# Side-chain requirements of an antibody interface with SycN

The site on the *Yersinia enterocolitica* chaperone SycN posed a problem of mixed chemistry. Leucine, methionine and phenylalanine side chains lay among acidic, basic and amide groups, so a binder had to cover nonpolar surface without depriving polar neighbours of hydrogen bonds. All structures and binding outcomes described here were computational estimates, and none was measured.

The target sequence was: MSWIEPIISHFCQDLGVPTSSPLSPLIQLEMAQSGTLQLEQHGATLTLWLARSLAWHRCEDAMVKALTLTAAQKSGTLPLRAGWLGESQLVLFVSLDERSLTLPLLHQAFEQLLRLQQEVLAP

The starting antibody Fv was: VH: EVQLVQSGAEVKKPGSSVKVSCKASGGSSINFEISWVRQAPGQGLEWMGAINMVFLKPNYAQKFQGRVTITADESTSTAYMELSSLRSEDTAVYYCARLVFSGYYLEYWGQGTLVTVSS VL: NFMLTQPHSVSESPGKTVTISCTRSSGSDGDFIVQWYQQRPGSAPTTVIYENKKRPSGVPDRFSGSIDSSSNSASLTISGLKTEDEADYYCQSSDGSSPNVVFGGGTKLTVL

Here is the predicted structure of the unmutated complex.
């Protein structure tokens, strides 16, 4: 059992999606309007993936905006990254070191991903 | 700044239901939870349940399981609490409050909604 | 599930210091993290302390919080008491195995 599993389990309970032990190394959570959140354990790293499908006419502007915003990251923010699945799925993500993982950090990471998604998709 | 505005006071008969709304506005947080807390006259605070505004998944206190239904409309940032099979002891002020996960405290409270259950 | 126990009432004179205790029932695991709310008559509660000892903006520094995790005990201390401090005070906590928010029974502070 990984020592971070209680932290991940507590985070999922906070979101209203309780889990059972042992946790899957990949947990997928569906949001009402913001797409899919995935929590992936690999090695000593936990990666949060936030994925959302876009209408085709939104993709080019979103791509440019996501690259611009993630390139301009400020001191004191987590190192969020952007990517794509195929031509229409925006993926925002951040990797967290398990040795410094805390429940507040996990909530902070998720909030920053959501804010970035909202900013990328703003007209 | 965050603001929680609740629907107005209600007078209800025993056996009926009441639905109280709570509209959240302001602030920059996207992932938050709305809790429902009631207070009978002269009594302490009693947590009833909560809903996450992004996942729309409610949790209920065991005492209220089966009588309370908590829902939300993410597009309007509005949560709803419906209490059924009302009895006189359900007379209380019903508060909504926004829970902050980084300490599990109720940072912002609505003004309260008085629900009076009388024949 | 756990319970939080507070004294029913406390009183003290203006200018003095009062301490309100909050004790978590035995058997709870994890860190004891406590919030304190002030409720004046006819008003919604407001937060005066969060995360054991932090004050929200606008709360005077005469409000302070402390924790003794070894005894499952937390305290709210109000120094330089003023008549406007007369209110009900609630502690609140949760634990990592449950989404439930737990309140203490409340303490009526009277400033004589």
């Amino acid at each position: 059992m990984s020592w971070i599993e209680p932290i991940i389990s507590h985070f999922c309970q906070d979101l209203g999606v309780p889990t059972s032990s042992p946790l899957s190394p990949l947990i997928q959570l569906e949001m009402a309007q913001s797409g899919t959140l995935q929590l992936e354990q690999h090695g000593a790293t936990l990666t949060l993936w936030l994925a959302r499908s876009l209408a085709w006419h939104r993709c080019e502007d979103a791509m440019v905006k996501a690259l611009t915003l993630t390139a301009a990251q400020k001191s004191g923010t987590l190192p969020l990254r952007a990517g794509w699945l195929g031509e229409s799925q925006l993926v925002l993500f951040v990797s967290l070191d398990e040795r410094s993982l805390t429940l507040p950090l996990l909530h902070q990471a998720f909030e920053q991903l959501l804010r970035l998604q909202q900013e990328v998709l703003a007209p | 700044e965050v603001q929680l505005v609740q629907s107005g006071a209600e007078v209800k008969k025993p056996g009926s239901s009441v639905k109280v709304s709570c509209k959240a506005s302001g602030g920059s947080s996207i992932n938050f939870e709305i809790s429902w807390v009631r207070q009978a006259p002269g009594q302490g605070l009693e947590w009833m349940g909560a809903i996450n505004m992004v996942f729309l998944k409610p949790n209920y206190a065991q005492k209220f399981q089966g009588r309370v239904t908590i829902t939300a409309d993410e597009s309007t940032s509005t949560a709803y609490m419906e209490l059924s099979s009302l009895r006189s002891e359900d007379t209380a002020v019903y508060y909504c409050a926004r829970l902050v996960f980084s300490g599990y405290y109720l940072e912002y409270w609505g003004q309260g909604t008085l629900v009076t259950v009388s024949s | 599930n756990f319970m939080l126990t507070q004294p029913h009432s406390v009183s003290e004179s203006p200018g003095k210091t009062v301490t309100i205790s909050c004790t978590r029932s035995s058997g709870s695991d994890g860190d004891f993290i406590v919030q304190w709310y002030q409720q004046r008559p006819g008003s919604a509660p407001t937060t005066v302390i969060y995360e054991n000892k932090k004050r929200p903006s606008g709360v005077p520094d005469r409000f302070s919080g402390s924790i003794d995790s070894s005894s499952n005990s937390a305290s709210l201390t109000i120094s330089g008491l003023k008549t406007e401090d007369e209110a009900d005070y609630y502690c609140q906590s949760s634990d990592g195995s449950s989404p439930n928010v737990v309140f203490g029974g409340g303490t009526k502070l009277t400033v004589l």

Numbering runs sequentially along each chain. Binder residues are marked heavy-chain or light-chain, and all others belong to SycN. Each mutant was compared with the reference, meaning the best design up to that point.

## CDR-H1, CDR-H3 and the target helices

In the mutant combining heavy-chain N31Y and light-chain G30D, the predicted hold on SycN was weaker. The asparagine had rested against F110, with a backbone hydrogen bond to E111. Tyrosine spread across L15, H107, F110, E111 and L114, but neighbouring heavy-chain I30 lost E111, L114 and R115, suggesting that the ring displaced the loop. Light-chain position 30 made no stable contact in either form.

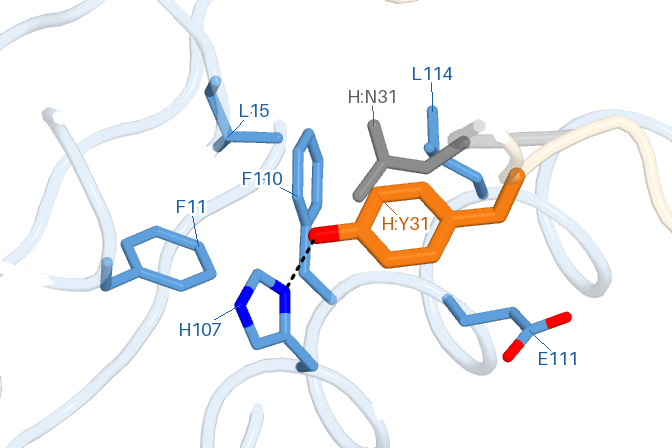
Heavy-chain N31Y near L15, H107, F110 and E111, with the old side chain gray, the new one orange and target residues blue. In every panel, a dashed line is a polar contact in that particular model; the text follows the consensus of the predictions, so the two can differ.

Introducing heavy-chain S29N was predicted to lower binding sharply. The serine had only grazed E111 and R115, yet the mutant could not be placed reliably on the target. Such slight contacts did not explain the loss.

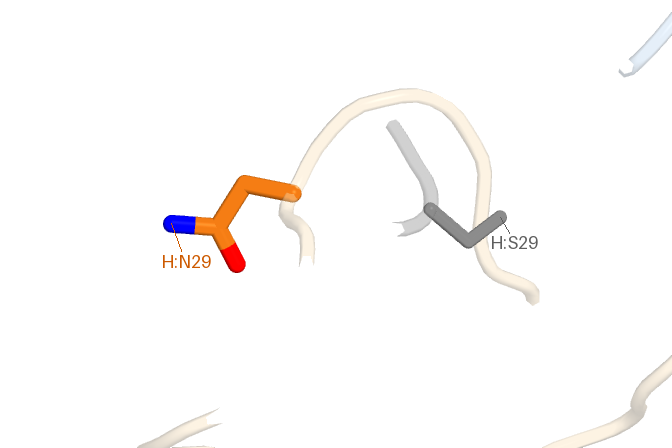
Heavy-chain S29N, with the old binder superimposed on the new pose.

Against SycN, heavy-chain F101L made for a far worse predicted binder. Leucine still touched D14 and H107, but heavy-chain Y104 no longer lay against H10 and D14. The flat ring may have supported CDR-H3 in a way that a branched side chain could not.

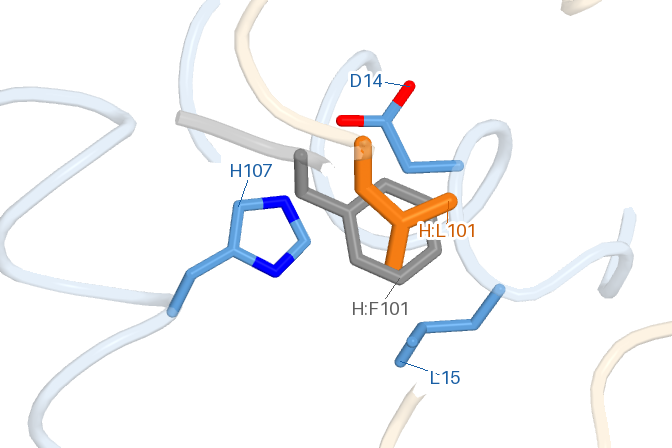
Heavy-chain F101L beside D14, L15 and H107.

For the mutant carrying heavy-chain S28W and Y104Q, computed binding deteriorated greatly. The serine had hydrogen-bonded to R115, while the tyrosine had bonded to H10 and D14 and touched L103. No dependable model of the complex emerged, and neither substitution could be singled out.

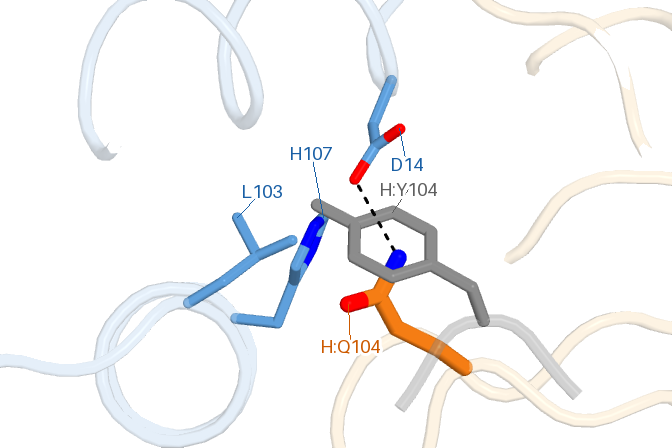
Heavy-chain Y104Q near D14, L103 and H107, with the old binder superimposed on the new pose.

## CDR-H2 and the CDR3 loops

With heavy-chain V54W and F55H, the modelled hold was far weaker. The valine had touched M31 and paired its backbone with that of A32, and the phenylalanine had nestled among L15, L29, E30, M31 and F110. The mutant's orientation was uncertain. A bulky indole, a polar imidazole in this largely nonpolar patch, or both may have been responsible.

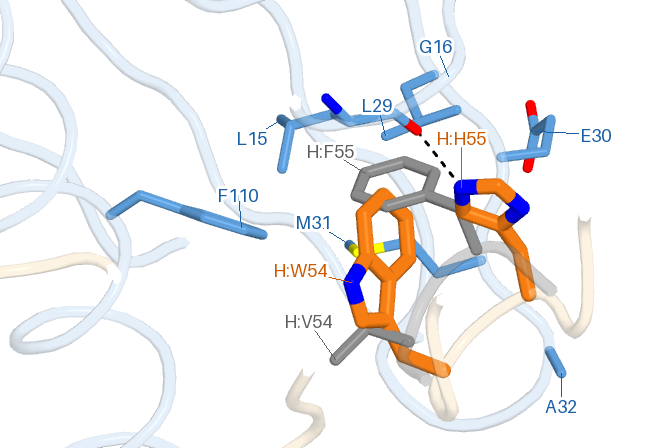
Heavy-chain V54W and F55H among L15, L29, M31, A32 and F110.

Introducing heavy-chain Y104K with light-chain G96Y was predicted to raise binding. The lysine kept no steady contact in this model, giving up H10, D14 and L103. The new CDR-L3 tyrosine, however, formed a backbone hydrogen bond to Q13, which glycine had scarcely reached. The light chain may thus have taken over this polar helix, although the two effects were not separated. Both substitutions entered the reference.

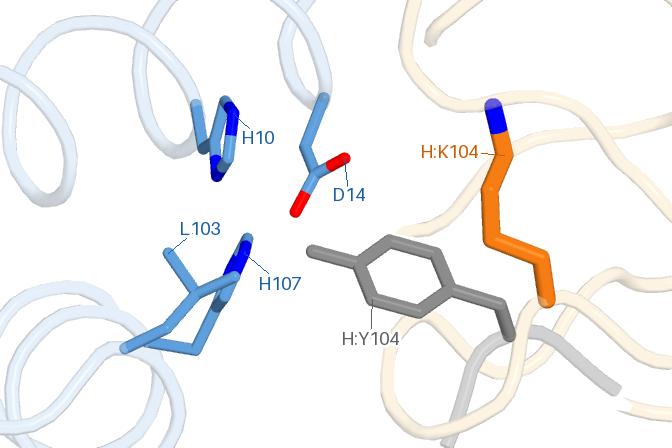
Heavy-chain Y104K near H10, D14, L103 and H107.

Heavy-chain S102R with light-chain P99D made for an essentially unchanged predicted binder. Arginine reached P104, whereas serine had lacked a regular partner, and the aspartate brushed Q13 as the proline had. The added contact apparently brought no net benefit, and the reference was retained.

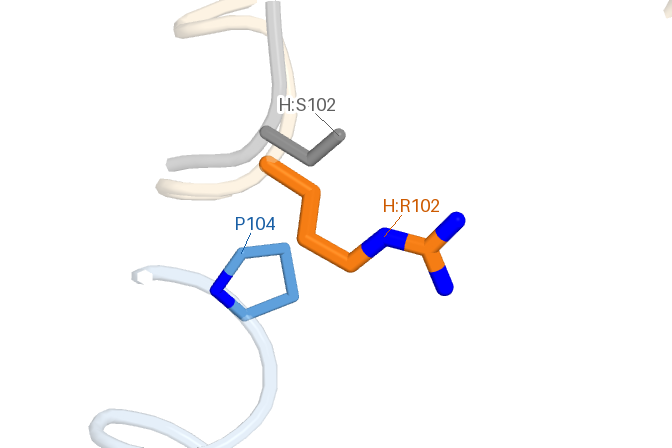
Heavy-chain S102R beside target P104.

## The surface from P104 to Q118

For the heavy-chain I30S mutant, predicted binding deteriorated. Isoleucine had lain along L114, R115 and Q118, with a backbone hydrogen bond to E111. Serine offered only a hydrogen bond to Q118, probably a poor exchange for nonpolar contact along the helix.

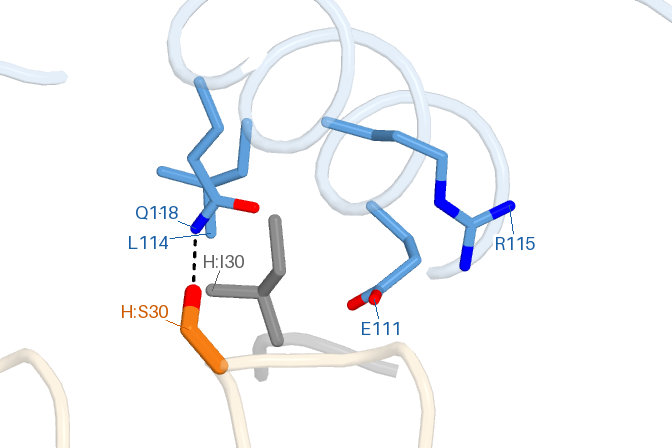
Heavy-chain I30S facing E111, L114, R115 and Q118.

In the heavy-chain V54L mutant, the computed hold was slightly stronger. Leucine preserved the M31 contact and the backbone pairing with A32, and also reached F110 and L114. One extra carbon seemed to let it bridge the hydrophobic faces of strand and helix. This mutant became the reference.

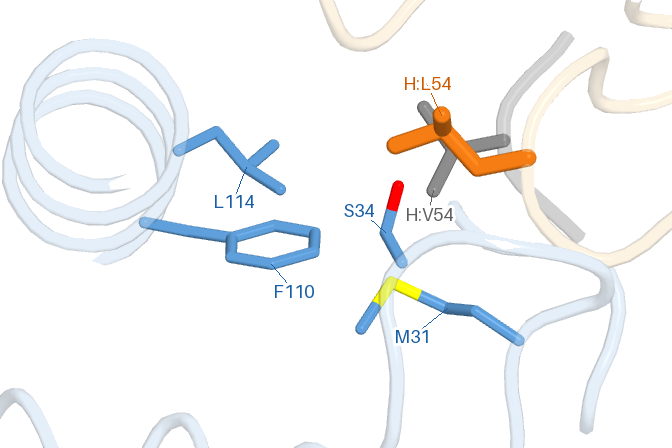
Heavy-chain V54L among M31, S34, F110 and L114.

Introducing heavy-chain S102R and light-chain P99D into this reference was predicted to lower binding. Arginine again met P104, and aspartate again hardly touched Q13. This time CDR-H1 rearranged, losing backbone hydrogen bonds to E111 and R115 while gaining other bonds to E111. The local contacts did not explain the different outcome.

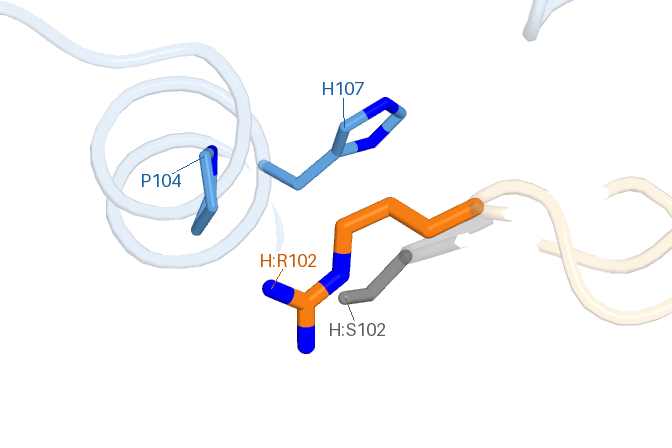
Heavy-chain S102R near target P104 and H107.

Against the target, heavy-chain L54F and F101R made for about the same predicted binder and were not kept. The new phenylalanine retained M31, L114 and the A32 bond but lost F110. Arginine stayed against D14 and H107 and added a salt bridge to D14. A gain at one position may have offset a loss at the other.

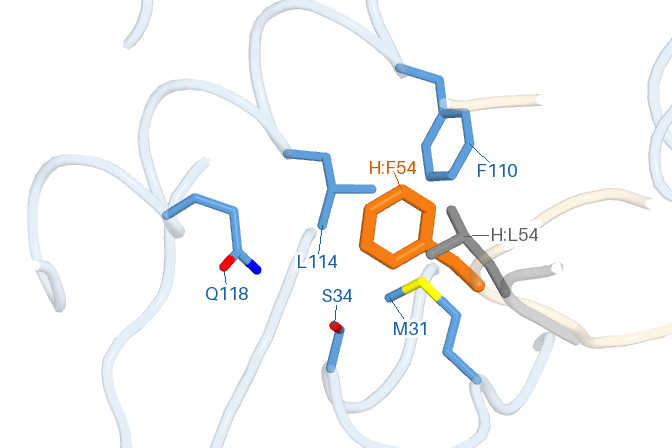
Heavy-chain L54F among M31, F110, L114 and Q118.

For heavy-chain I30S, now made alongside heavy-chain L54, modelled binding deteriorated again. Serine once more traded the isoleucine's contacts along the helix for a hydrogen bond to Q118. Agreement across two backgrounds supported a preference for the larger, nonpolar side chain.

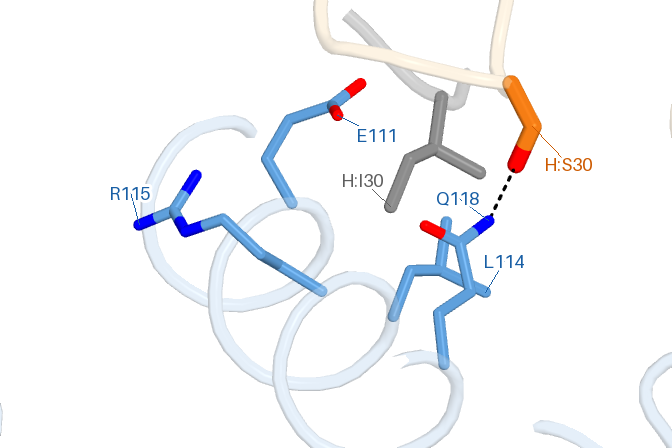
Heavy-chain I30S beside E111, L114, R115 and Q118.

## The surface around D14 and L15

In the mutant with heavy-chain N59E and F101H, the predicted hold was stronger. Histidine kept the phenylalanine's contacts with D14 and H107, added L15 and hydrogen-bonded to the D14 backbone, whereas the glutamate only skimmed Q13 and G16. In CDR-H1, heavy-chain S29 and N31 gained bonds to E111 as heavy-chain I30 released E111, L114 and R115. A polar ring plausibly suited the mixed surface, but its contribution was not isolated. Both substitutions were carried forward.

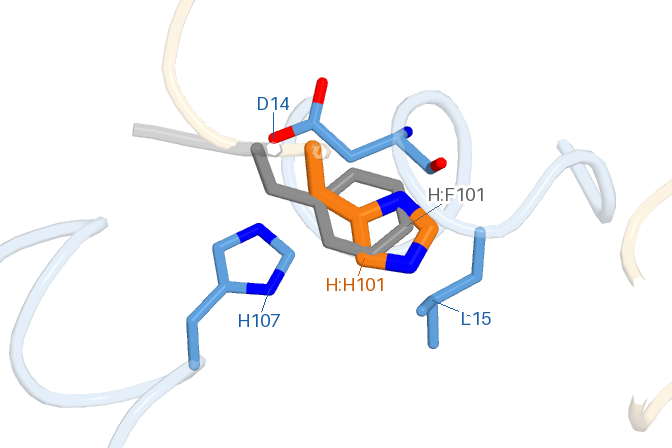
Heavy-chain F101H beside D14, L15 and H107.

Introducing heavy-chain L54V with light-chain Y96S was predicted to lower binding severely, and no credible bound arrangement was found. The leucine had spanned M31, F110 and L114, while the tyrosine by now covered H10, Q13 and D14 and hydrogen-bonded to the latter two. Because valine and leucine had differed only slightly before, removal of the tyrosine was the likelier cause.

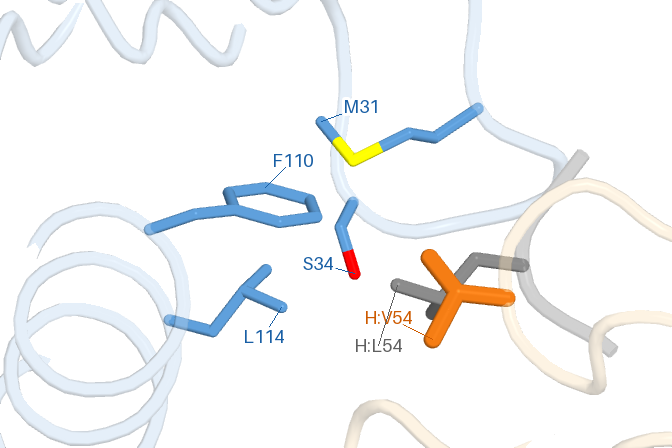
Heavy-chain L54V among M31, S34, F110 and L114.

Heavy-chain N52T and H101L together made for a much poorer computed binder. Threonine reproduced the asparagine's contact with L15 and its bond to that residue's backbone. Leucine, in contrast, lost the histidine's hydrogen bond and barely reached D14, L15 and H107, and light-chain Y96 lost its bond to D14. This echoed the earlier leucine at heavy-chain position 101, although a cost from threonine could not be excluded.

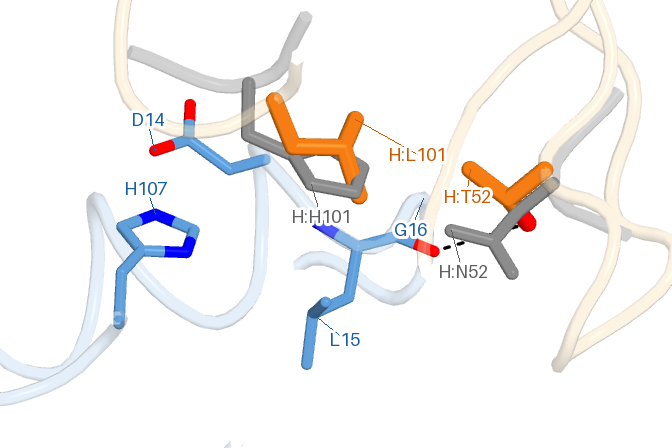
Heavy-chain H101L and N52T near D14, L15, G16 and H107.

For heavy-chain N31Y alone, predicted binding deteriorated steeply. Asparagine had touched F110 and L114 and hydrogen-bonded to E111. Tyrosine covered more of the target and bonded to H107 instead, but heavy-chain N52 lost its bond to L15, heavy-chain L54 lost L114, and heavy-chain K57 moved from V17 to G16. The ring probably crowded surface that neighbouring residues already served.

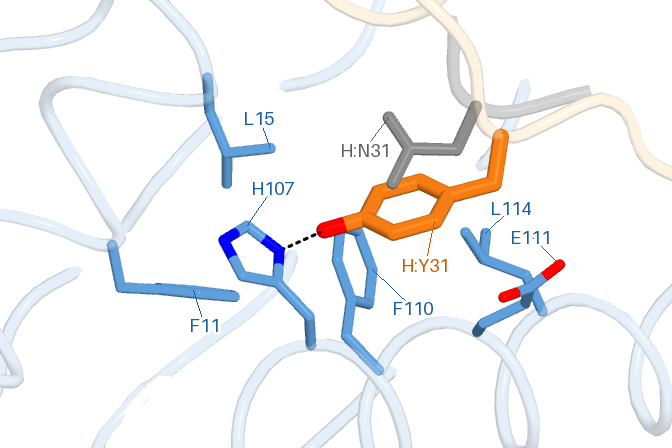
Heavy-chain N31Y among L15, H107, F110, E111 and L114.

## The interface as a whole

The best design combined heavy-chain V54L, N59E, F101H and Y104K with light-chain G96Y. Its interface was modelled with confidence, and it was predicted to bind far better than the starting Fv.

Its sequence was: VH: EVQLVQSGAEVKKPGSSVKVSCKASGGSSINFEISWVRQAPGQGLEWMGAINMLFLKPEYAQKFQGRVTITADESTSTAYMELSSLRSEDTAVYYCARLVHSGKYLEYWGQGTLVTVSS VL: NFMLTQPHSVSESPGKTVTISCTRSSGSDGDFIVQWYQQRPGSAPTTVIYENKKRPSGVPDRFSGSIDSSSNSASLTISGLKTEDEADYYCQSSDYSSPNVVFGGGTKLTVL

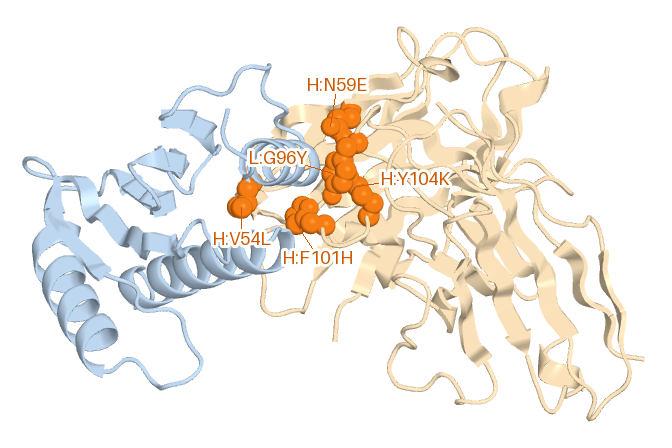
The whole final complex, with SycN pale blue, the binder pale orange and side chains that differ from the start as orange spheres.

The predictions favored a hydrophobic centre supplied by CDR-H2. Heavy-chain F55 covered the patch around L15, L29, M31 and F110, while heavy-chain position 54 paired with the A32 backbone and did slightly better with leucine than with valine. Along the adjoining helix, they favored nonpolar isoleucine at heavy-chain position 30, flanked by the compact hydrogen-bonding partners of E111, heavy-chain S29 and N31.

Around Q13 and D14, the preferred designs presented rings able to hydrogen-bond, namely histidine at heavy-chain position 101 and tyrosine at light-chain position 96, although each arrived with a second substitution.

The heavy-chain changes to avoid were leucine at position 101, serine at 30, tyrosine at 31 and asparagine at 29. The heavy-chain pairs V54W with F55H and S28W with Y104Q were also disfavored, as was the mutant that replaced light-chain Y96 with serine. Wider contact by one side chain did not ensure better predicted binding, and each substitution had to be judged together with its effects on the surrounding loops.